The target is a DUF3515 family protein from Frigoribacterium.

Target sequence: MVPAADANSVECAQVTVHLPDSIGETETRRETDAQATGAWGEPTTVLLRCGATEPGPTDLPCYTIQGVDWIVDSPENDPQSAILTTYGRSPAVEVIFSTTKLTGANVMEDLADAVGYLPTNGRACTSTEDLP

Starting nanobody, numbered sequentially along the chain: QVQLVESGGGLVQPGGSLRLSCAASGFSIRNFLIGWYRQAPGKQRELVARFLIFLGADYADSVKGRFTISGDNAKNTVYLQMNSLKPEDTAVYYCNAEKNGPEGGPGPADYWGQGTQVTVSS

Predicted starting complex, target first:
């Protein structure tokens, strides 16, 4: 895994030390060979790197889980994986996970505490008004 | 032009099954959070099930184990399979598609169908 540009930051160190031992109760954390990264599952089902840059203007969906906003990308050319990027935080965390083993809700919920250490930058997901 | 069109409603006996369909046009369901809501007379509209393909499905407690939401991207259609139906499931069922976006991107989208009546009665 290639480390992101700001992987050496104090903020990414806080994320790394708070990464959970498992995701979805089944995918156990593994060793990685790059700074500010995380990996879960055997074979790997979740990959995380801290120090990324959030996407620029996009029509991709943006969702909030436990106070953390994420841009969600489900590429048509790889329907068995999805990409999550924190939104409104600098530096950002990028996560790639297997949709055959996990839901995005599993991943985002289990990572919320760790990624919550990233400072906010004033941007946020928008919402539709007055939905139940 | 964006549309959601529900179908598959009707009259069914308790214990029976129905499959509701929500056909979308004018946008792709792939990146939308699709939901089924229901409204009985004199009651507030309530969430029944919602689904984004990679985020998973979420169900109201009253329908867990009986209802299943699913999607078919090729047909741009979302389904609600309703099994073991009860009189309290009687309602108009609405399809909803929503997408929240980042603050600096296109605004949010929120689309609703016209609804389909489900009646569970002897």
């Amino acid at each position: 895994m290639v480390p992101a540009a700001d992987a050496n930051s104090v903020e990414c160190a806080q994320v790394t030390v708070h990464l959970p031992d498992s995701i979805g109760e089944t995918e156990t954390r593994r060793e990685t060979d790059a700074q500010a990264t995380g990996a879960w599952g055997e074979p790997t089902t979740v990959l995380l790197r801290c120090g990324a840059t959030e996407p620029g203007p996009t029509d991709l969906p943006c969702y909030t889980i436990q106070g953390v906003d994420w841009i969600v990308d489900s590429p048509e050319n790889d329907p068995q994986s999805a990409i999550l990027t924190t939104y409104g935080r600098s530096p950002a965390v990028e996560v790639i996970f297997s949709t055959t083993k996990l839901t995005g809700a599993n991943v985002m919920e289990d990572l919320a505490d760790a990624v919550g250490y990233l400072p906010t930058n004033g941007r946020a997901c928008t919402s539709t008004e007055d939905l139940p | 032009q964006v549309q959601l069109v529900e179908s598959g409603g009707g009259l069914v006996q308790p214990g029976g099954s129905l499959r509701l369909s929500c056909a979308a046009s004018g946008f792709s369901i792939r990146n939308f959070l699709i939901g089924w809501y229901r409204q009985a007379p004199g009651k507030q509209r309530e969430l029944v099930a919602r689904f984004l393909i990679f985020l998973g499905a979420d169900y109201a407690d009253s329908v867990k184990g009986r209802f299943t939401i699913s999607g078919d991207n090729a047909k741009n259609t979302v389904y609600l399979q309703m099994n073991s139906l009860k009189p309290e499931d009687t309602a108009v069922y609405y399809c909803n598609a929503e997408k929240n976006g980042p603050e600096g991107g296109p605004g949010p989208a929120d689309y609703w169908g016209q609804g389909t009546q489900v009646t569970v009665s002897s």

All structures and all gains or losses in binding described here are computed, and none has been checked by experiment.

## Variant 1: L33V

L33V, in the nanobody's CDR1, is predicted to leave binding about the same. Leucine only grazes target Y63, while the shorter, branched valine settles against it. That contact brings no clear benefit, and the starting design remains the current lead.

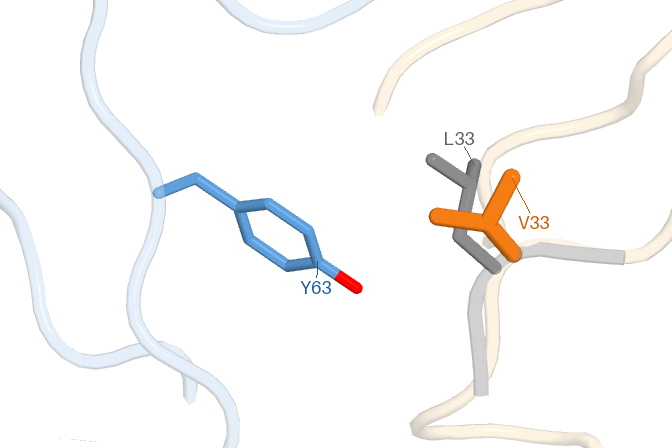
L33V beside target Y63, with the old side chain in gray, the new one in orange and the target in blue. Only one of the repeated predictions is pictured each time, with dashes for its possible hydrogen bonds; the text counts only contacts that most of the models share.

## Variant 2: N31Y/E98K

N31Y/E98K is predicted to improve binding and becomes the current lead. In CDR1, asparagine touches only target P61, whereas tyrosine spreads across L60, P61 and D73 and hydrogen bonds to D73. In CDR3, a glutamate that hardly reaches target T128 gives way to a lysine that forms a salt bridge with target E129. The broader surface, the better charge match or both could be responsible.

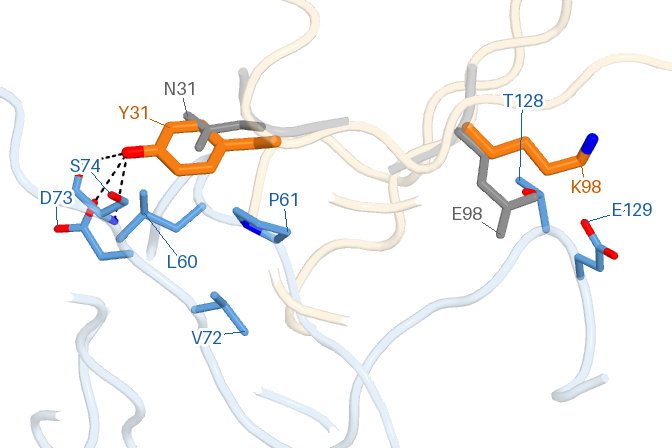
N31Y/E98K with target L60, P61, D73, T128 and E129.

## Variant 3: F54I

The CDR2 change F54I is computed to be roughly neutral and is not kept. Phenylalanine lies against target V72, S74, A82 and T99. Isoleucine retains only V72 among these, along with a backbone hydrogen bond to target G104. Shifts elsewhere, such as binder L33 reaching target L131, may offset the loss.

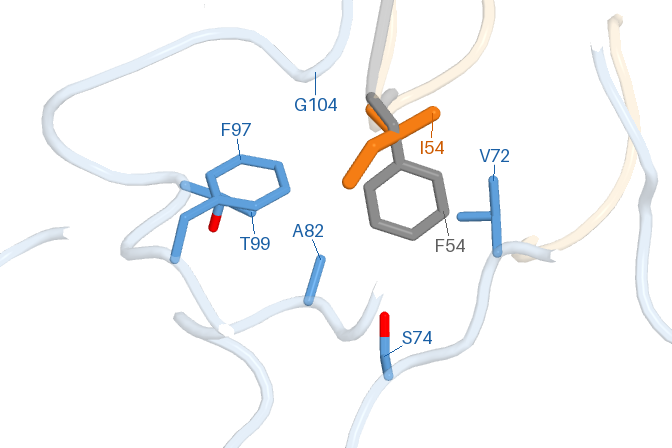
F54I with target V72, S74, A82, T99 and G104.

## Variant 4: R30H/L55F

Together, R30H/L55F are computed to be favorable, and both carry forward. In CDR1, histidine preserves arginine's hydrogen bond to target S74. In CDR2, phenylalanine keeps leucine's contacts with target G104, A105 and M108 and extends to L131. Fuller coverage of this nonpolar patch is a plausible explanation, though neither change is tested alone.

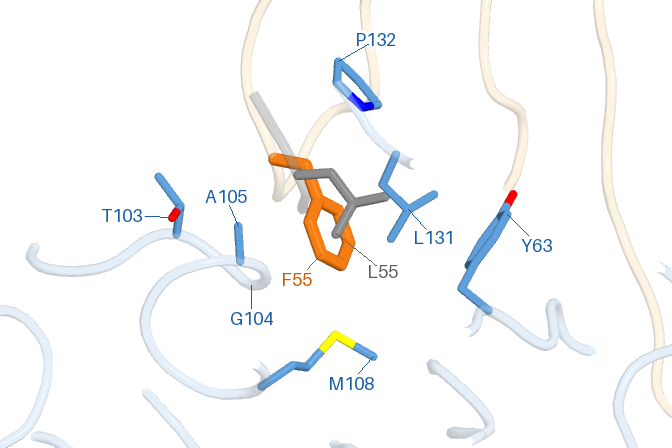
L55F with target G104, A105, M108 and L131.

## Variant 5: F55W/E103Y

F55W/E103Y is predicted to impair binding, so the current lead stands. Tryptophan gains target Y63, I65 and P132 but gives up G104 and L131. In CDR3, tyrosine lies along target A124, C125 and T126, losing the hydrogen bond from glutamate's side chain to the A124 backbone. Either larger ring could be the poorer fit.

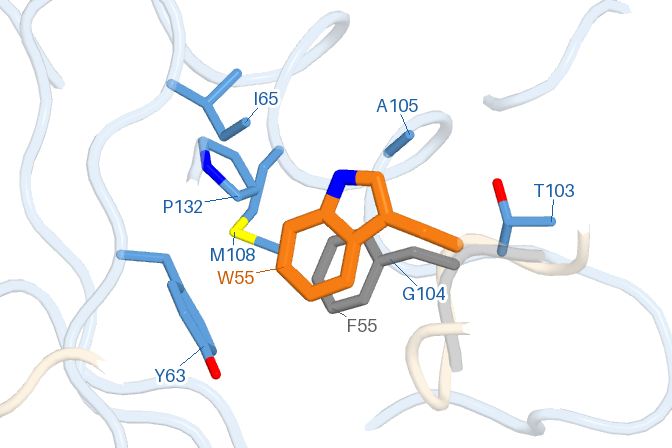
F55W with target Y63, I65, A105, M108 and P132.

## Variant 6: N100Q

Lengthening a CDR3 side chain with N100Q is computed to be unfavorable, and asparagine stays. Glutamine keeps the backbone pairing with target C62 and adds a side-chain hydrogen bond to it, but trades target Y63 for L131. Binder E103 also loses its side-chain bond to target A124, suggesting that the extra length disturbs the loop's fit.

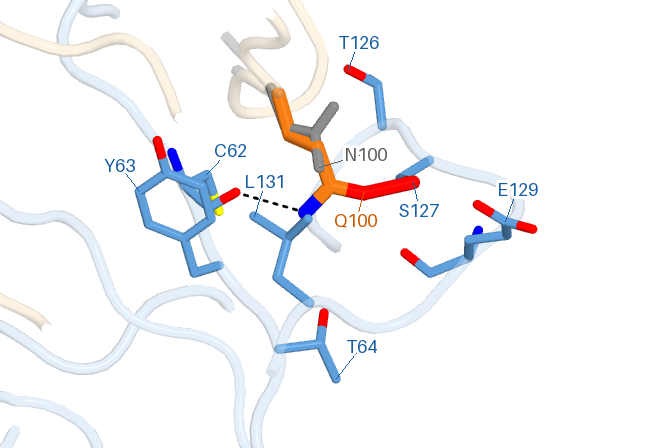
N100Q with target C62, Y63, S127 and L131.

## Variant 7: L33Y/G105S

L33Y/G105S makes little difference to predicted binding and is set aside. Tyrosine adds target L131 to leucine's contact with P132, but binder F55 loses L131, so contact may simply be redistributed. In CDR3, serine remains as marginal to target T58 as glycine.

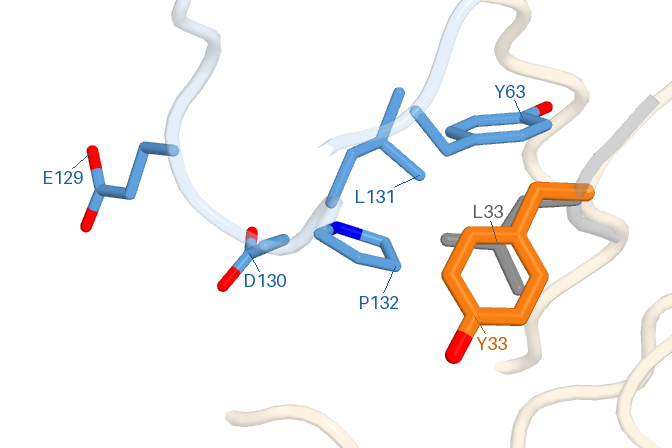
L33Y with target L131 and P132.

## Variant 8: G56F

G56F, in CDR2, is predicted to impair binding and is dropped. Glycine scarcely meets target P132, while phenylalanine reaches target A105 and L131. Across the interface, however, binder Y31 loses target L60 and D73, including the hydrogen bond. The added bulk may shift how the nanobody sits.

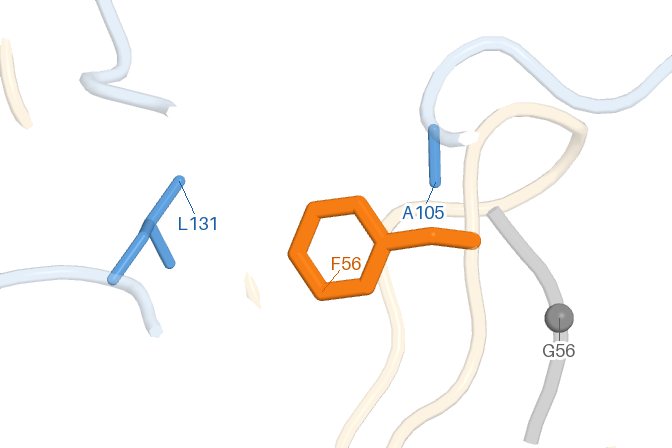
G56F with target A105 and L131.

## Variant 9: G101L

In CDR3, G101L is computed to be unfavorable, leaving the current lead unchanged. Leucine preserves glycine's backbone hydrogen bonds with target T126 and adds contact with target D59. The contacts alone do not explain the decline.

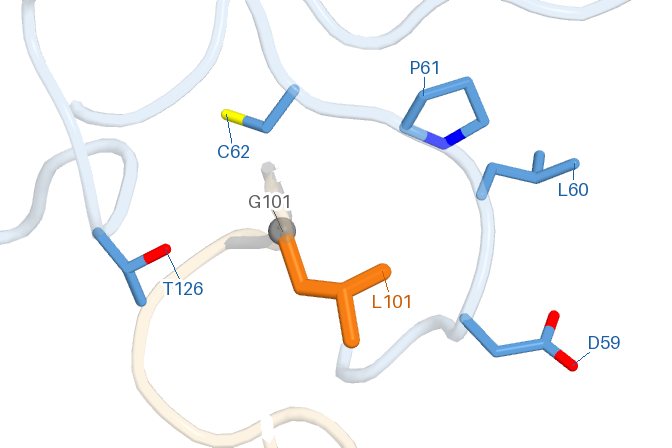
G101L with target D59, C62 and T126.

## Variant 10: G101E

G101E is predicted to impair binding and is not retained. Like leucine, glutamate touches target D59 and keeps the bonds to target T126. Repulsion from D59 could contribute, but uncharged leucine also fares poorly, so a long, flexible side chain may not suit this part of the loop.

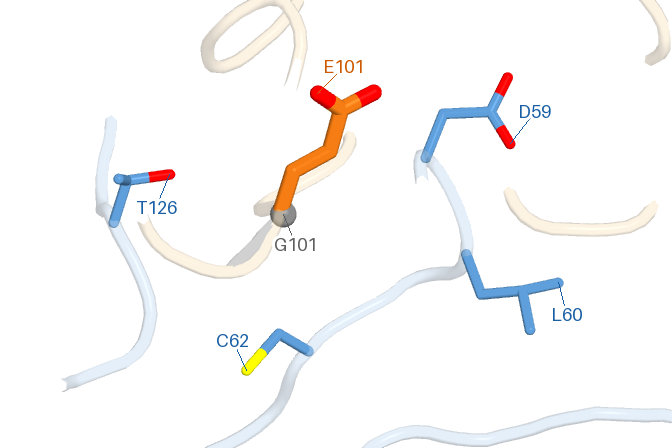
G101E with target D59, L60, C62 and T126.

## Variant 11: A109Y

A109Y is predicted to improve binding and joins the current lead. This CDR3 alanine has no consistent partner, whereas tyrosine is long enough to hydrogen bond to target D59. Binder K99 gains a salt bridge to the same aspartate, and binder P106 meets target T58. The benefit probably comes from surrounding an acidic side chain with complementary groups.

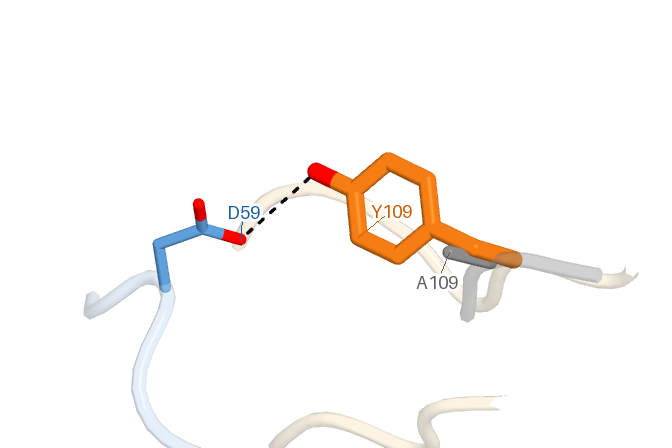
A109Y with target D59.

## Variant 12: P102R

The CDR3 change P102R is computed to be unfavorable, so proline remains. Its compact ring nestles among target T58, C62, I71 and Y87. Arginine keeps I71 and Y87 and hydrogen bonds to the backbone of target P55 and G56, but loses T58 and C62. The new polar bonds apparently cannot replace proline's close fit and rigidity.

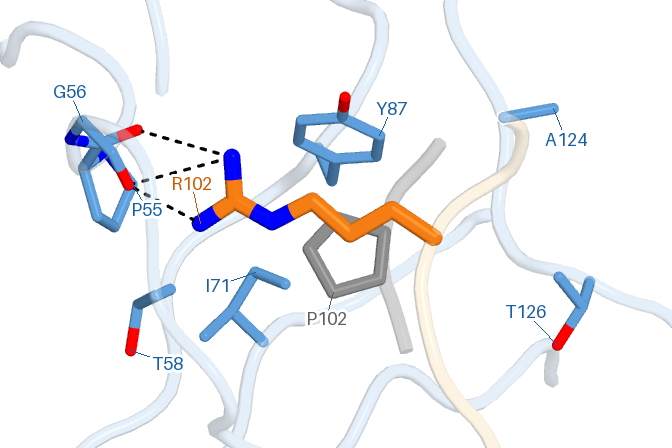
P102R with target P55, G56, T58, I71 and Y87.

## Variant 13: P106G

P106G is predicted to impair binding and is discarded. Proline rests against target T58 and D59, which glycine only brushes. Removing the ring takes away contact surface and probably loosens CDR3 as well.

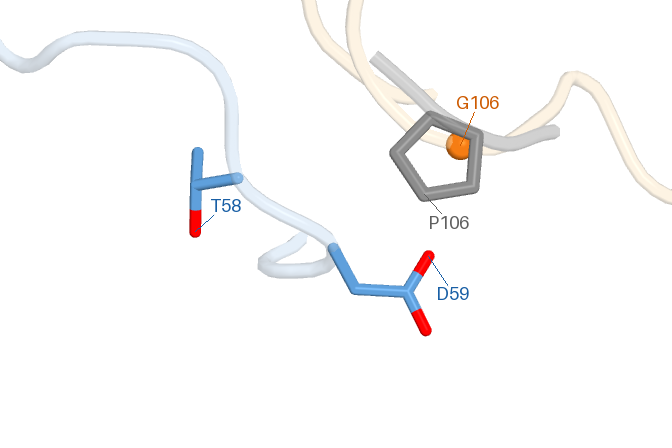
P106G with target T58 and D59.

## Variant 14: G101P

G101P is computed to be favorable and enters the current lead. Proline gains contact with target D59 and keeps a hydrogen bond to target T126, although glycine's backbone-to-backbone bond with T126 disappears. Leucine and glutamate also reach D59, so that contact is unlikely to be the whole explanation. More plausibly, proline's ring holds the loop in a shape suited to the target.

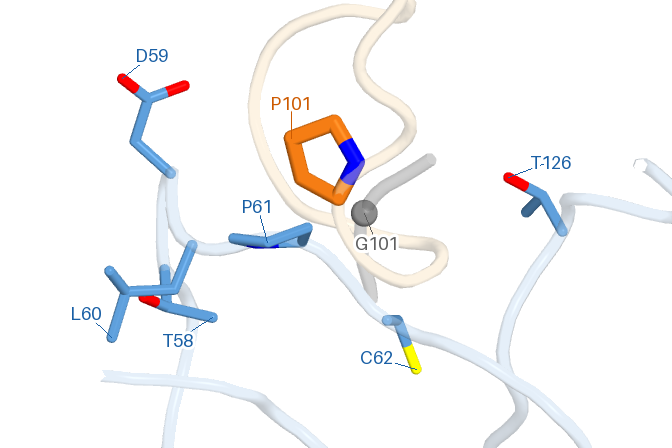
G101P with target D59, C62 and T126.

## Variant 15: Y31N/P101G

Restoring two starting residues with Y31N/P101G is predicted to impair binding sharply, and neither is adopted. Asparagine retains target P61 but loses L60 and the hydrogen bonds to D73 and the S74 backbone. Glycine gives up target D59 and proline's stiffness. The drop is larger than the gain from G101P alone, hinting that binder Y31 matters too.

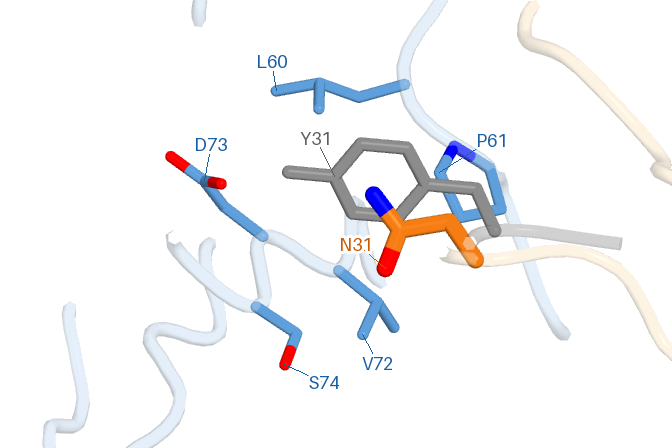
Y31N with target L60, P61, D73 and S74.

## Variant 16: L33P/E103G

L33P/E103G is computed to be strongly unfavorable, so the current lead holds. There, binder L33 touches target E129 and P132, and binder E103 hydrogen bonds with target Y87 and A124. The variant cannot be placed reliably on the target, leaving its contacts unknown. Proline might distort CDR1, or glycine might slacken CDR3, but both ideas are speculative.

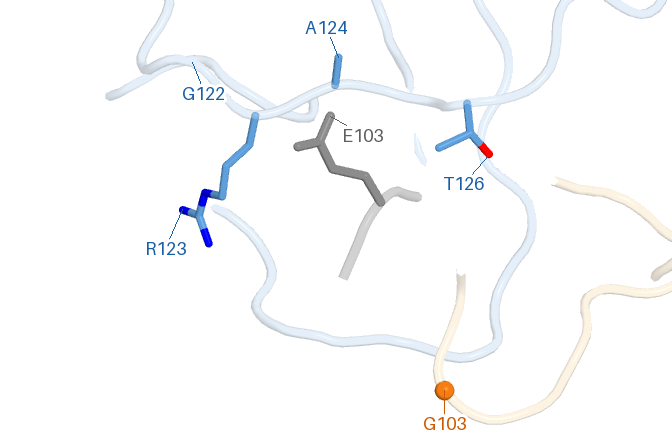
E103G, with the variant overlaid on the current lead's pose, near target G122, R123, A124 and T126.

## Variant 17: P102T/E103F

P102T/E103F is predicted to impair binding severely and is not carried forward. Threonine keeps target C62, I71 and Y87 and forms hydrogen bonds to the T58 backbone. Phenylalanine covers target A124, C125 and T126 but cannot make glutamate's side-chain hydrogen bond. Binder K99 and P106 also lose packing against target D59 and T58, respectively, so either change may have unsettled the wider loop.

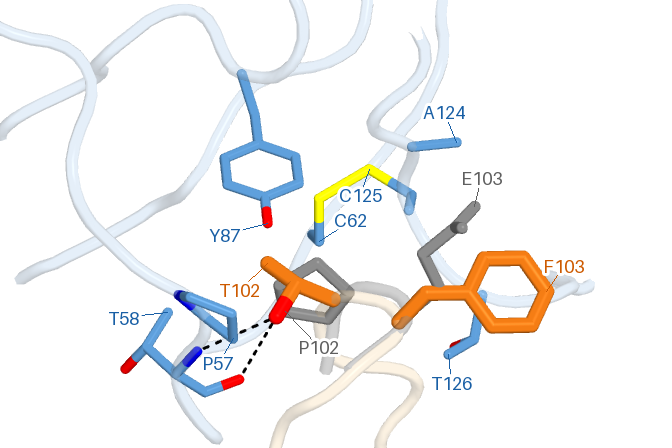
P102T/E103F with target T58, C62, Y87, A124, C125 and T126.

## Variant 18: Y31W/D58A

The pair Y31W/D58A is computed to be highly unfavorable, and the current lead is retained. Tryptophan still covers target L60, P61 and D73 but lacks tyrosine's hydrogen bonds to D73 and S74. At binder position 58 in CDR2, alanine touches target P132 just as aspartate does, while binder L33 and L52 lose that contact. The missing tyrosine hydroxyl is a reasonable suspect, though D58A may share the blame.

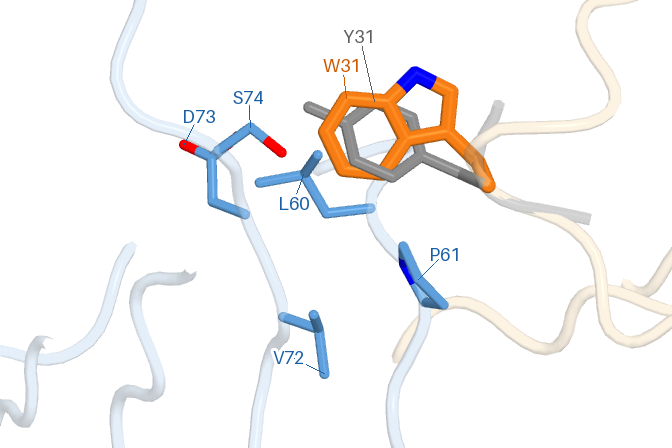
Y31W with target L60, P61, D73 and S74.

## The final design

The best design is variant 14, which carries R30H/N31Y/L55F/E98K/G101P/A109Y. It is predicted to bind far better than the starting nanobody, and its interface is modelled with confidence.

Final sequence: QVQLVESGGGLVQPGGSLRLSCAASGFSIHYFLIGWYRQAPGKQRELVARFLIFFGADYADSVKGRFTISGDNAKNTVYLQMNSLKPEDTAVYYCNAKKNPPEGGPGPYDYWGQGTQVTVSS

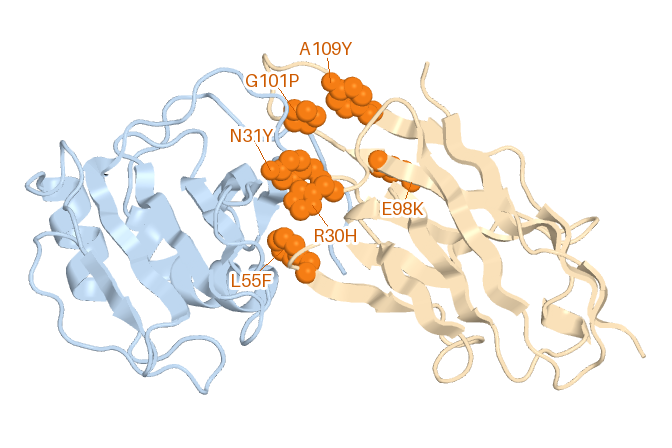
The final complex, with the target in pale blue, the binder in pale orange and side chains that differ from the start as orange spheres.

## What this target wants

The predictions favor a firm, compact CDR3. Prolines at binder positions 101, 102 and 106 fit around target T58 and D59, with P102 also reaching C62, I71 and Y87. Binder N100 and E103 pair through their backbones with target C62 and A124, while binder K99 and Y109 offer target D59 a positive charge and a hydroxyl.

In CDR1, the favored residue at position 31 is tyrosine, which both covers target L60 and P61 and hydrogen bonds to D73. CDR2 supplies nonpolar surface: phenylalanine or isoleucine serves at 54, and the best design has phenylalanine at 55, facing target A105, M108 and L131. Binder position 33 appears more forgiving, accepting valine and, alongside G105S, tyrosine.

The predictions argue against bulk at binder position 56, glutamine at 100, long flexible side chains at 101 and replacing the CDR3 prolines. Tryptophan at 31 or 55, proline at 33, alanine at 58 and replacements for E103 also look risky, though each appears only alongside another change. Extra contact alone is a poor guide here: the favored designs add it while preserving the interactions that already hold the loops in place.